A phenylalanine stands out from one helix of the target, a DUF2505 domain-containing protein from Nannocystis. Around it lie aliphatic side chains, with lysines and acidic residues toward the rim of the site. The binder is a 78-residue minibinder. All structures and binding outcomes here are computed, not measured.

The target sequence: MKFTIRHPYAIEPEPFWREVFFDHDYNEKLYKKGLEFEAFDVVEETSPPDGRKTRKVRVTPKIDAPAAIRKVLGDSVSYVEEGRLEVAGPNAPKWIARVLPSKLADKTTIKAEMWLERTGPGQSDRVVEFEIEVKMFGVGGMVEKFLEKTMRESYQKAADYTNQWLRANGKASS

The starting binder, our first parent sequence: GEEDEEDEEDEEELSPEAAEIVRELFRAFEEAEEYLEENDEDEVTIEVNGITFTVRRGNPQNGMLALALLDEILERDR

A model of the two together, with the target as the first chain:
């Protein structure tokens, strides 16, 4: 399935990509405080002179469960996010990313494309196009709809926190 | 009996029991999230297939947690 998520950001596109999206403090706080993940670990990151940045991160959810259940799940709840910045073409700069779950990865495709559209002085919309496919005959659509719902809720929370961080760090326009 | 539908290589058939587990698990997560939204609450504890855990509102973790739990539950039934 494909869907689009759009949220207002209190920053223009150029300063967002230059100063915010790849900032380690922003990402640490977004994931751990804003989204309440247990861990956010940068596995690999490149920043070539032509601006085609790449990033691979491992994200570890916080498991609210008894110790026996947490031991059984272990590393299976962690997942990898990897992406690259496309610096030319429609809607550039555009972040091209995929999510690689630890389990059921052979049946699950989660891809995202993210960019910003200027809406006025100091203002933009963060736009994300998702593609989710779950290859489970008869029930894949149910799983896809649940993942869509969780992504919509999560990206709303991420947008709210992003604007809070921008204001707290003197990056918001007005 | 198992039917031969391997000429469509993009999707894997589940047994009726496995498909019911998928439906039960994701329905439970969806009901938990609806409860949290309707009651403006941050978290609720649920039990699915003998596993107890806490669902938090608007958390990207819920999708990946559900996938991990699904895999664990399906392996326990083997």
């Amino acid at each position: 399935m494909k869907f689009t998520i759009r949220h207002p950001y209190a920053i223009e596109p150029e300063p967002f990509w230059r100063e915010v999206f790849f900032d380690h403090d922003y990402n640490e706080k977004l994931y751990k405080k804003g989204l309440e993940f247990e861990a956010f670990d940068v596995v690999e990151e490149t920043s070539p002179p032509d601006g085609r940045k790449t990033r691979k991160v491992r994200v570890t959810p916080k498991i609210d469960a008894p110790a026996a259940i947490r031991k059984v799940l272990g590393d299976s709840v962690s997942y990898v996010e990897e992406g690259r910045l496309e610096v030319a073409g429609p809607n550039a700069p555009k972040w091209i990313a995929r999510v690689l779950p630890s389990k059921l990865a052979d049946k699950t495709t989660i891809k995202a494309e993210m960019w910003l559209e200027r809406t006025g002085p100091g203002q933009s919309d963060r736009v994300v196009e998702f593609e989710i496919e779950v290859k489970m005959f008869g029930v894949g659509g149910m799983v896809e709809k649940f993942l869509e719902k969780t992504m919509r809720e999560s990206y709303q929370k991420a947008a709210d926190y992003t604007n809070q961080w921008l204001r707290a760090n003197g990056k918001a326009s007005s | 009996g198992e039917e031969d539908e391997e000429d469509e290589e993009d999707e894997e058939e589940l047994s009726p029991e496995a498909a019911e587990i998928v439906r039960e698990l994701f329905r439970a997560f969806e009901e938990a999230e609806e409860y949290l939204e309707e009651n403006d609450e941050d978290e609720v504890t649920i039990e699915v297939n003998g596993i107890t855990f806490t669902v938090r509102r608007g958390n990207p973790q819920n999708g990946m947690l559900a996938l991990a739990l699904l895999d664990e539950i399906l392996e326990r039934d083997r």

The first round puts leucine in place of Glu11, serine in place of Gly63 and asparagine in place of Leu67. Glu11 rests on the target's Lys135 and Phe137, while the other two, in the binder's third helix, graze target residues including Leu147 and Val143, respectively. This is a far poorer predicted binder. No reliable pose emerges, so the contacts cannot say why.

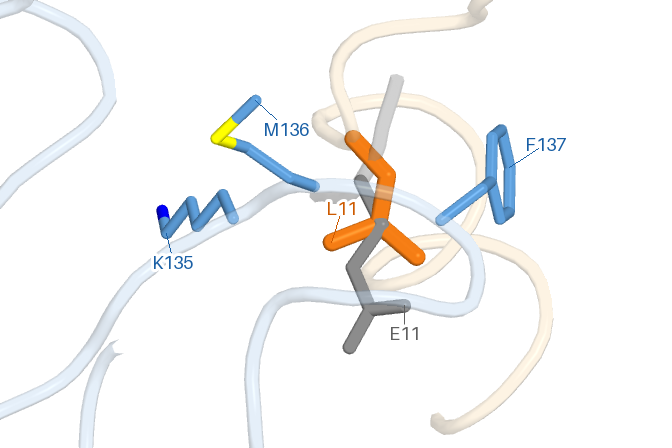
Leucine in place of Glu11 near Lys135 and Phe137, with the old side chain gray, the new one orange and target residues blue. The close-ups each come from a single predicted structure, whose polar contacts are dashed; the text counts only contacts that most of the models share.

Next comes methionine in place of Ile51, a strand residue touching the target's Ile69. Predicted binding is essentially unchanged, and the parent sequence stays. Methionine makes the same contact, suggesting that either greasy side chain will do.

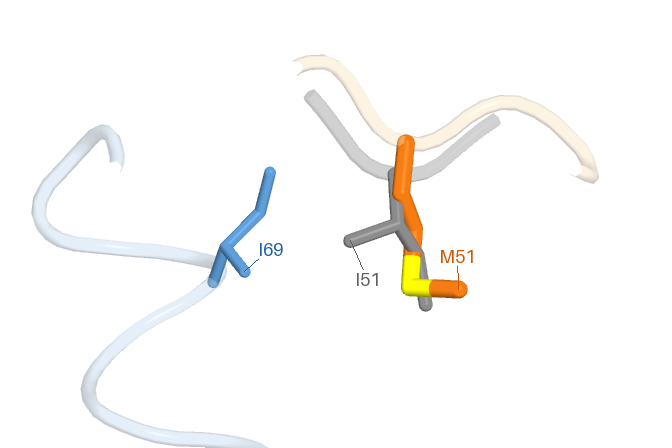
Methionine in place of Ile51, beside the target's Ile69.

Round three tries arginine in place of Ala19, methionine in place of Gln61 and leucine in place of Asp71. Ala19 brushes the target's Val139, Gln61 hydrogen-bonds to the target backbone beside Phe37 and Pro61, and Asp71 meets target Lys103 and Leu104. The combination is predicted to improve binding and becomes the parent sequence. Arg19 reaches target Phe137, Leu71 keeps Lys103, and Met61 trades its hydrogen bonds for packing on Phe37, Pro61 and Lys62. Added nonpolar contact may help, though no single mutation can take the credit.

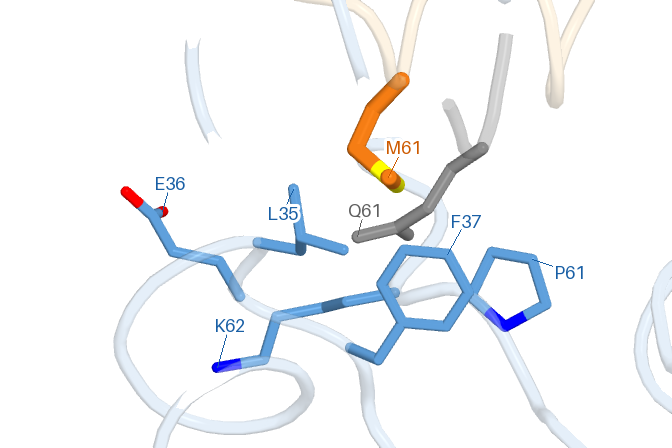
Methionine in place of Gln61, with target Leu35, Glu36, Phe37, Pro61 and Lys62.

Then come proline in place of Thr54, which now just grazes target Asp64; arginine in place of Gly58, a loop residue with no steady partner; and alanine in place of Leu71, against target Lys103. The result is a better predicted binder, and all three are carried forward. In a shifted pose, Pro54 meets target Ala65, Arg58 skims Glu153 and Lys157, and Ala71 touches both Lys103 and Leu104. The smaller side chain may let the helix settle closer.

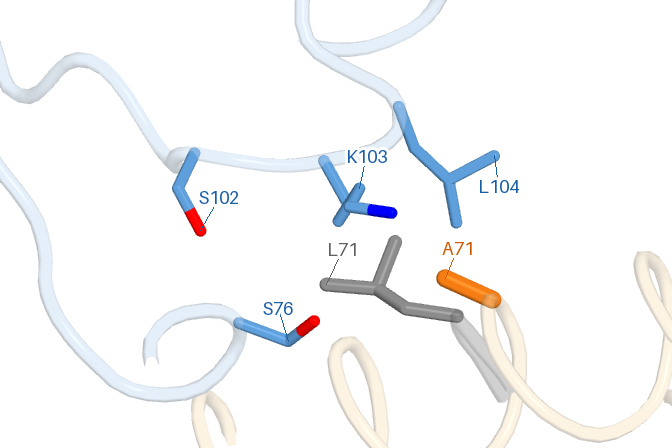
Alanine in place of Leu71, near target Lys103 and Leu104.

Round five has histidine in place of Asp10, tyrosine in place of Pro54 and tyrosine in place of Pro60. Asp10 has no steady contact, Pro54 touches target Ala65, and Pro60 lies on target Leu35, Ser154 and Lys157. Predicted binding is severely impaired, and the mutations are dropped. Both tyrosines add contacts, so the interface offers little explanation; perhaps the prolines help shape the binder.

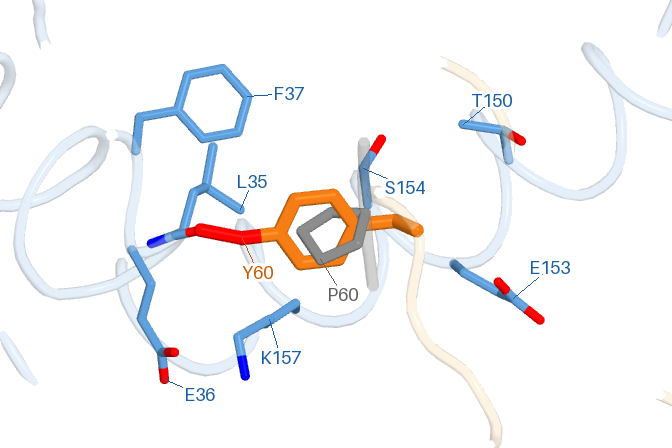
Tyrosine in place of Pro60, among target Leu35, Phe37, Glu153, Ser154 and Lys157.

We next see aspartate in place of Phe26, methionine in place of Ile51 and glycine in place of Ala66. Phe26, in the second helix, covers the target's Met142, Val143 and Phe146; Ile51 and Ala66 lightly touch its Ile69 and Phe146. This set is predicted to impair binding greatly and is discarded. The pose moves, and Asp26 retains only Met142. A charge on that greasy patch is probably costly, and glycine may loosen the third helix.

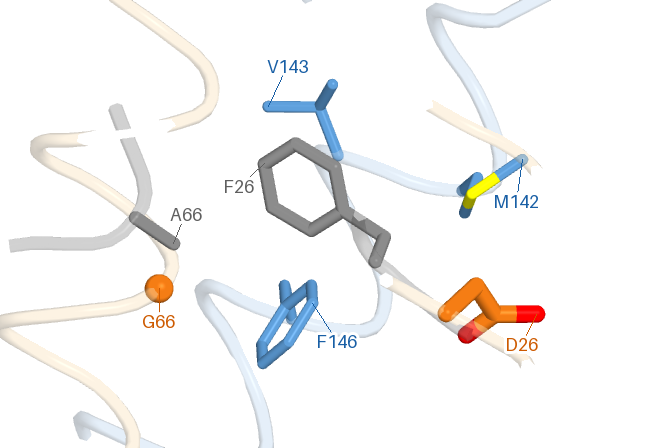
Aspartate in place of Phe26 and glycine in place of Ala66, facing target Met142, Val143 and Phe146.

Round seven brings lysine in place of Arg19, tyrosine in place of Phe29 and lysine in place of Ala68. The old residues touch, in order, the target's Phe137 and Val139, its Phe146, and its Ser76 and Val77. A much poorer predicted binder results, so the parent sequence stands. Lys19 loses Phe137, Tyr29 keeps Phe146, and Lys68 hydrogen-bonds to the target backbone at Leu73 and Ser76. The pose shifts, possibly to accommodate a long chain where alanine fitted.

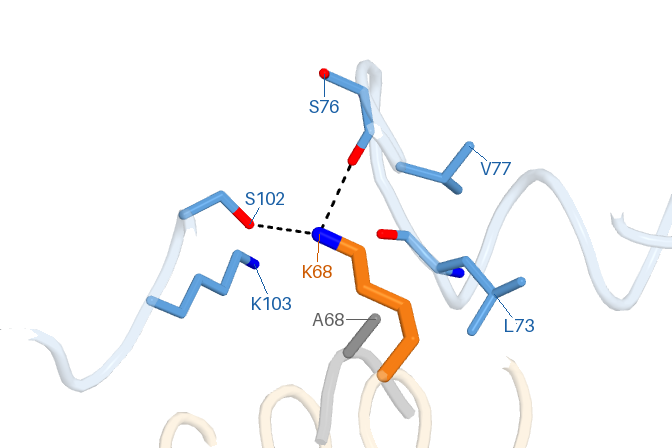
Lysine in place of Ala68, near target Leu73, Ser76 and Val77.

Glutamine in place of Arg58 is tried alone, where arginine makes only glancing contact with target Glu153 and Lys157. It is predicted to impair binding sharply and is not kept. Gln58 actually packs against Glu153, and its backbone hydrogen-bonds to Lys157. My inference is that the positive charge matters, since target Glu153 also lies close to the binder's Glu33.

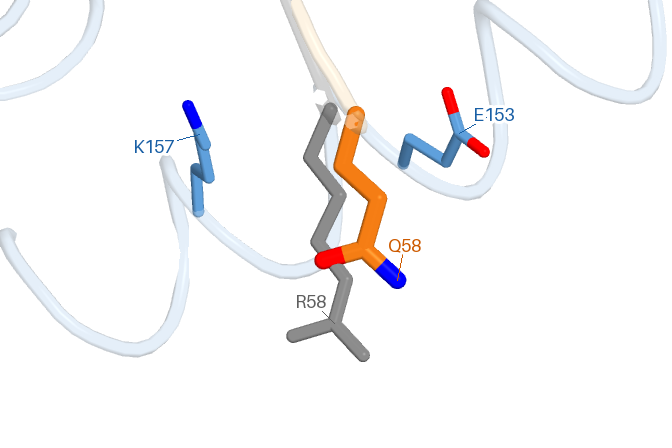
Glutamine in place of Arg58, with target Glu153 and Lys157.

Round nine combines tyrosine in place of Phe26, tryptophan in place of Glu33 and valine in place of Leu70. Phe26 sits on its hydrophobic patch, Glu33 touches target Phe146 and pairs with Lys149, and Leu70 contacts target Leu104 and Met136. The variant is a poorer predicted binder and is set aside. Tyr26 and Val70 keep their partners, while Trp33 spreads from target Phe146 to Glu153. Binder Leu65 and Leu67 lose contacts, so gains at the rim may cost packing along the third helix.

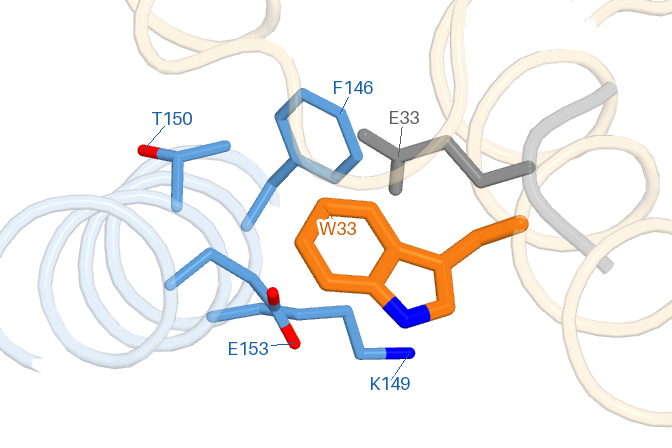
Tryptophan in place of Glu33, against target Phe146, Lys149, Thr150 and Glu153.

Now take aspartate in place of Glu12, whose backbone hydrogen-bonds to target Lys107. Predicted binding hardly moves, and the parent sequence is retained. Asp12 loses that bond and sits near the like charge of target Asp106, which suggests this contact contributes little.

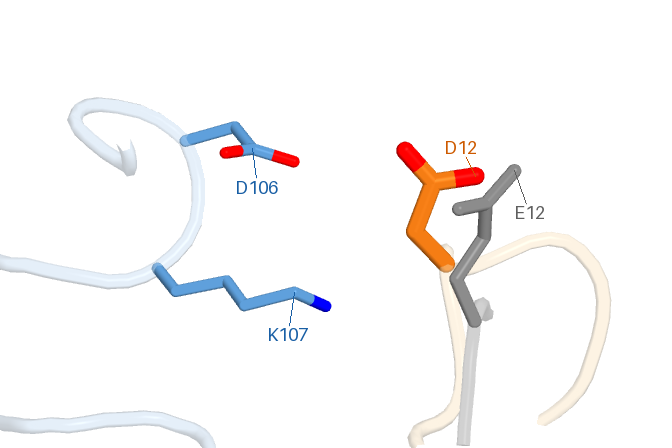
Aspartate in place of Glu12, near target Asp106 and Lys107.

Round eleven uses methionine in place of Glu12, phenylalanine in place of Arg23 and tyrosine in place of Leu65. Glu12 has its bond to Lys107, Arg23 lies across target Val139 and Met142, and Leu65 touches target Val77. Together they are predicted to impair binding badly, and none survives. Met12 gains backbone bonds to the target's Lys135 and Phe137, Phe23 keeps arginine's partners, and Tyr65 adds target Pro61 and Lys62. Binder Arg19 leaves Phe137, but the contacts do not really explain so large a drop.

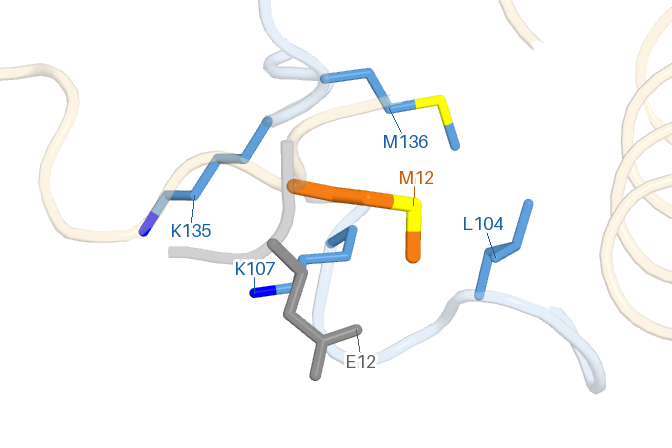
Methionine in place of Glu12 near target Lys107, Lys135 and Met136, with the old binder laid onto the new pose.

The second helix then receives isoleucine in place of Arg23, leucine in place of Phe26 and lysine in place of Glu30. Between them, the old residues cover the target's Val139, Met142, Val143 and Phe146. This makes a far poorer predicted binder, again leaving the parent sequence intact. Ile23 loses Val139, Lys30 finds no steady partner, and Leu26 keeps its neighbors with a smaller surface. Thinner coverage of the target helix is a plausible cause.

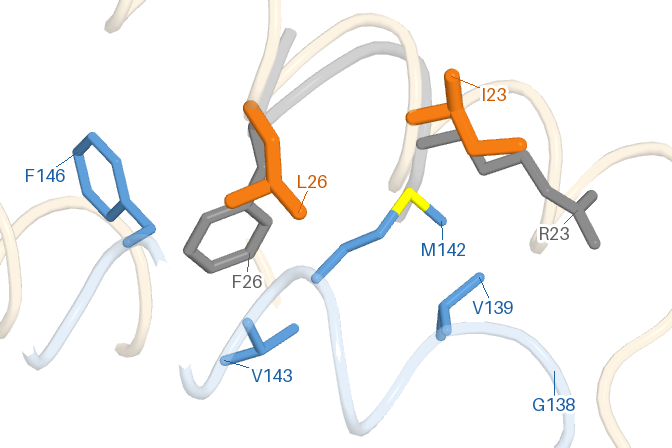
Leucine in place of Phe26 and isoleucine in place of Arg23, opposite target Val139, Met142, Val143 and Phe146.

Round thirteen is isoleucine in place of Met61, which contacts the target's Phe37, Pro61 and Tyr79. The mutation is predicted to improve binding and joins the parent sequence. Ile61 gives up Tyr79 for target Lys62 and Ile63, and the binder's Pro60 and Met64 now also reach Phe37. A compact, branched side chain seems to seat this end of the helix more snugly.

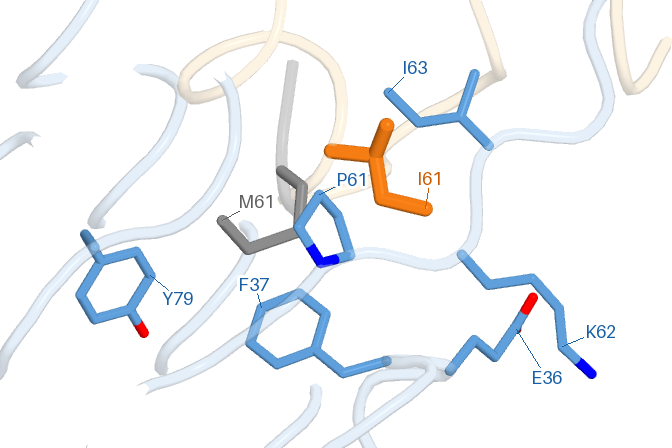
Isoleucine in place of Met61, among target Phe37, Pro61, Lys62, Ile63 and Tyr79.

Next are isoleucine in place of Val22, leucine in place of Met64 and phenylalanine in place of Ala66. Val22 touches target Val139, Met64 spans target Phe37, Pro61 and Tyr79, and Ala66 meets target Phe146. The trio is predicted to impair binding and is left behind. Leu64 loses Phe37, Phe66 adds Val143, and binder Arg19 and Arg23 slip off Val139. The extra bulk may nudge the second helix away.

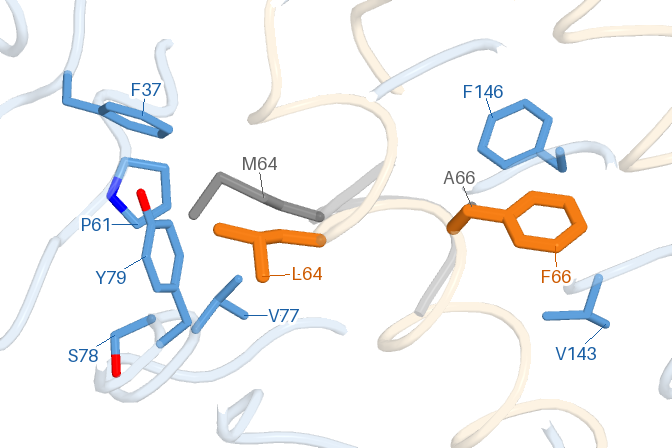
Leucine in place of Met64 and phenylalanine in place of Ala66, with target Phe37, Tyr79, Val143 and Phe146.

Round fifteen places asparagine in place of Asp10, proline in place of Ala71 and arginine in place of Glu72. Asp10 skirts target Lys107, Lys135 and Phe137, Ala71 touches target Lys103 and Leu104, and Glu72 rests on target Val72. The predicted binder is much poorer and is not adopted. Pro71 and Arg72 keep their contacts, but binder Pro60 loses Leu35 and Phe37. Proline, lacking an amide hydrogen, may distort the helix.

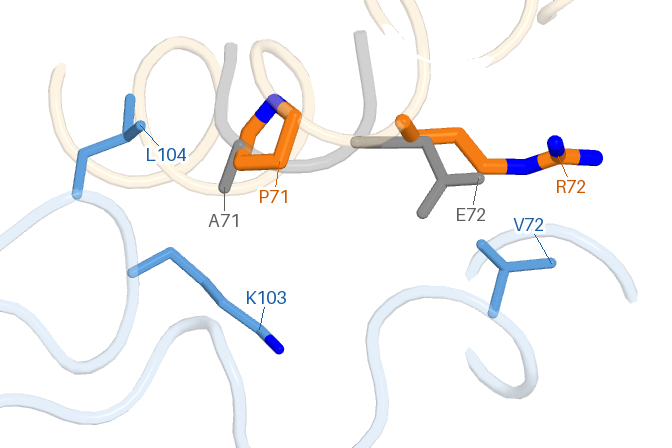
Proline in place of Ala71 and arginine in place of Glu72, by target Val72, Lys103 and Leu104.

Round sixteen has serine in place of Arg23, phenylalanine in place of Met64 and glycine in place of Leu67. Arg23 covers target Val139 and Met142, Met64 sits by Phe37, Pro61 and Tyr79, and Leu67 contacts target Leu147. These are predicted to impair binding heavily and are rejected. Phe64 adds target Thr150, but Ser23 scarcely reaches its partners and Gly67 has none, so lost packing is the likely problem.

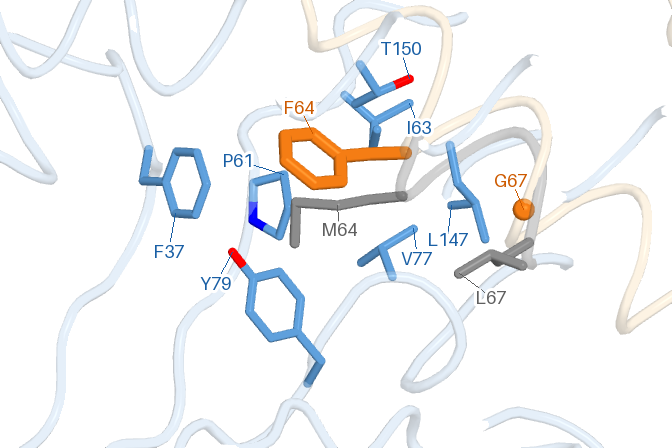
Phenylalanine in place of Met64 and glycine in place of Leu67, with target Phe37, Tyr79, Leu147 and Thr150.

The best design is the one from round thirteen, a far better predicted binder than the start, with a confidently modelled interface. It carries Arg19, Pro54, Arg58, Ile61 and Ala71.

Its sequence: GEEDEEDEEDEEELSPEAREIVRELFRAFEEAEEYLEENDEDEVTIEVNGITFPVRRRNPINGMLALALLAEILERDR

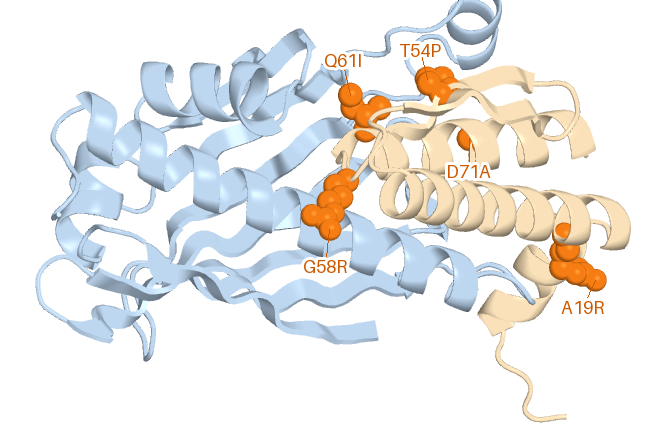
The final complex, target pale blue and binder pale orange, with side chains that differ from the start as orange spheres.

The predictions favor a binder that covers this target's hydrophobic surface with two helices. One sets Phe26 and Phe29 against the target's Phe146 region, with long arginines at 19 and 23 lying over Phe137, Val139 and Met142. The other brings Pro60, Ile61 and Met64 to target Phe37, leucines at 67, 69 and 70 to target Leu147, Leu73 and Leu104, and small alanines at 66, 68 and 71.

The firmest preferences, from single mutations, are isoleucine over methionine at binder position 61 and arginine over glutamine at 58, beside target Glu153. Positions 12 and 51 tolerate conservative swaps. Grouped mutations argue more tentatively against replacing Phe26 or Arg23, shrinking Leu67, enlarging Ala66 or Ala68, and putting glycine or proline inside the third helix. Extra contacts alone are no guide to better predicted binding.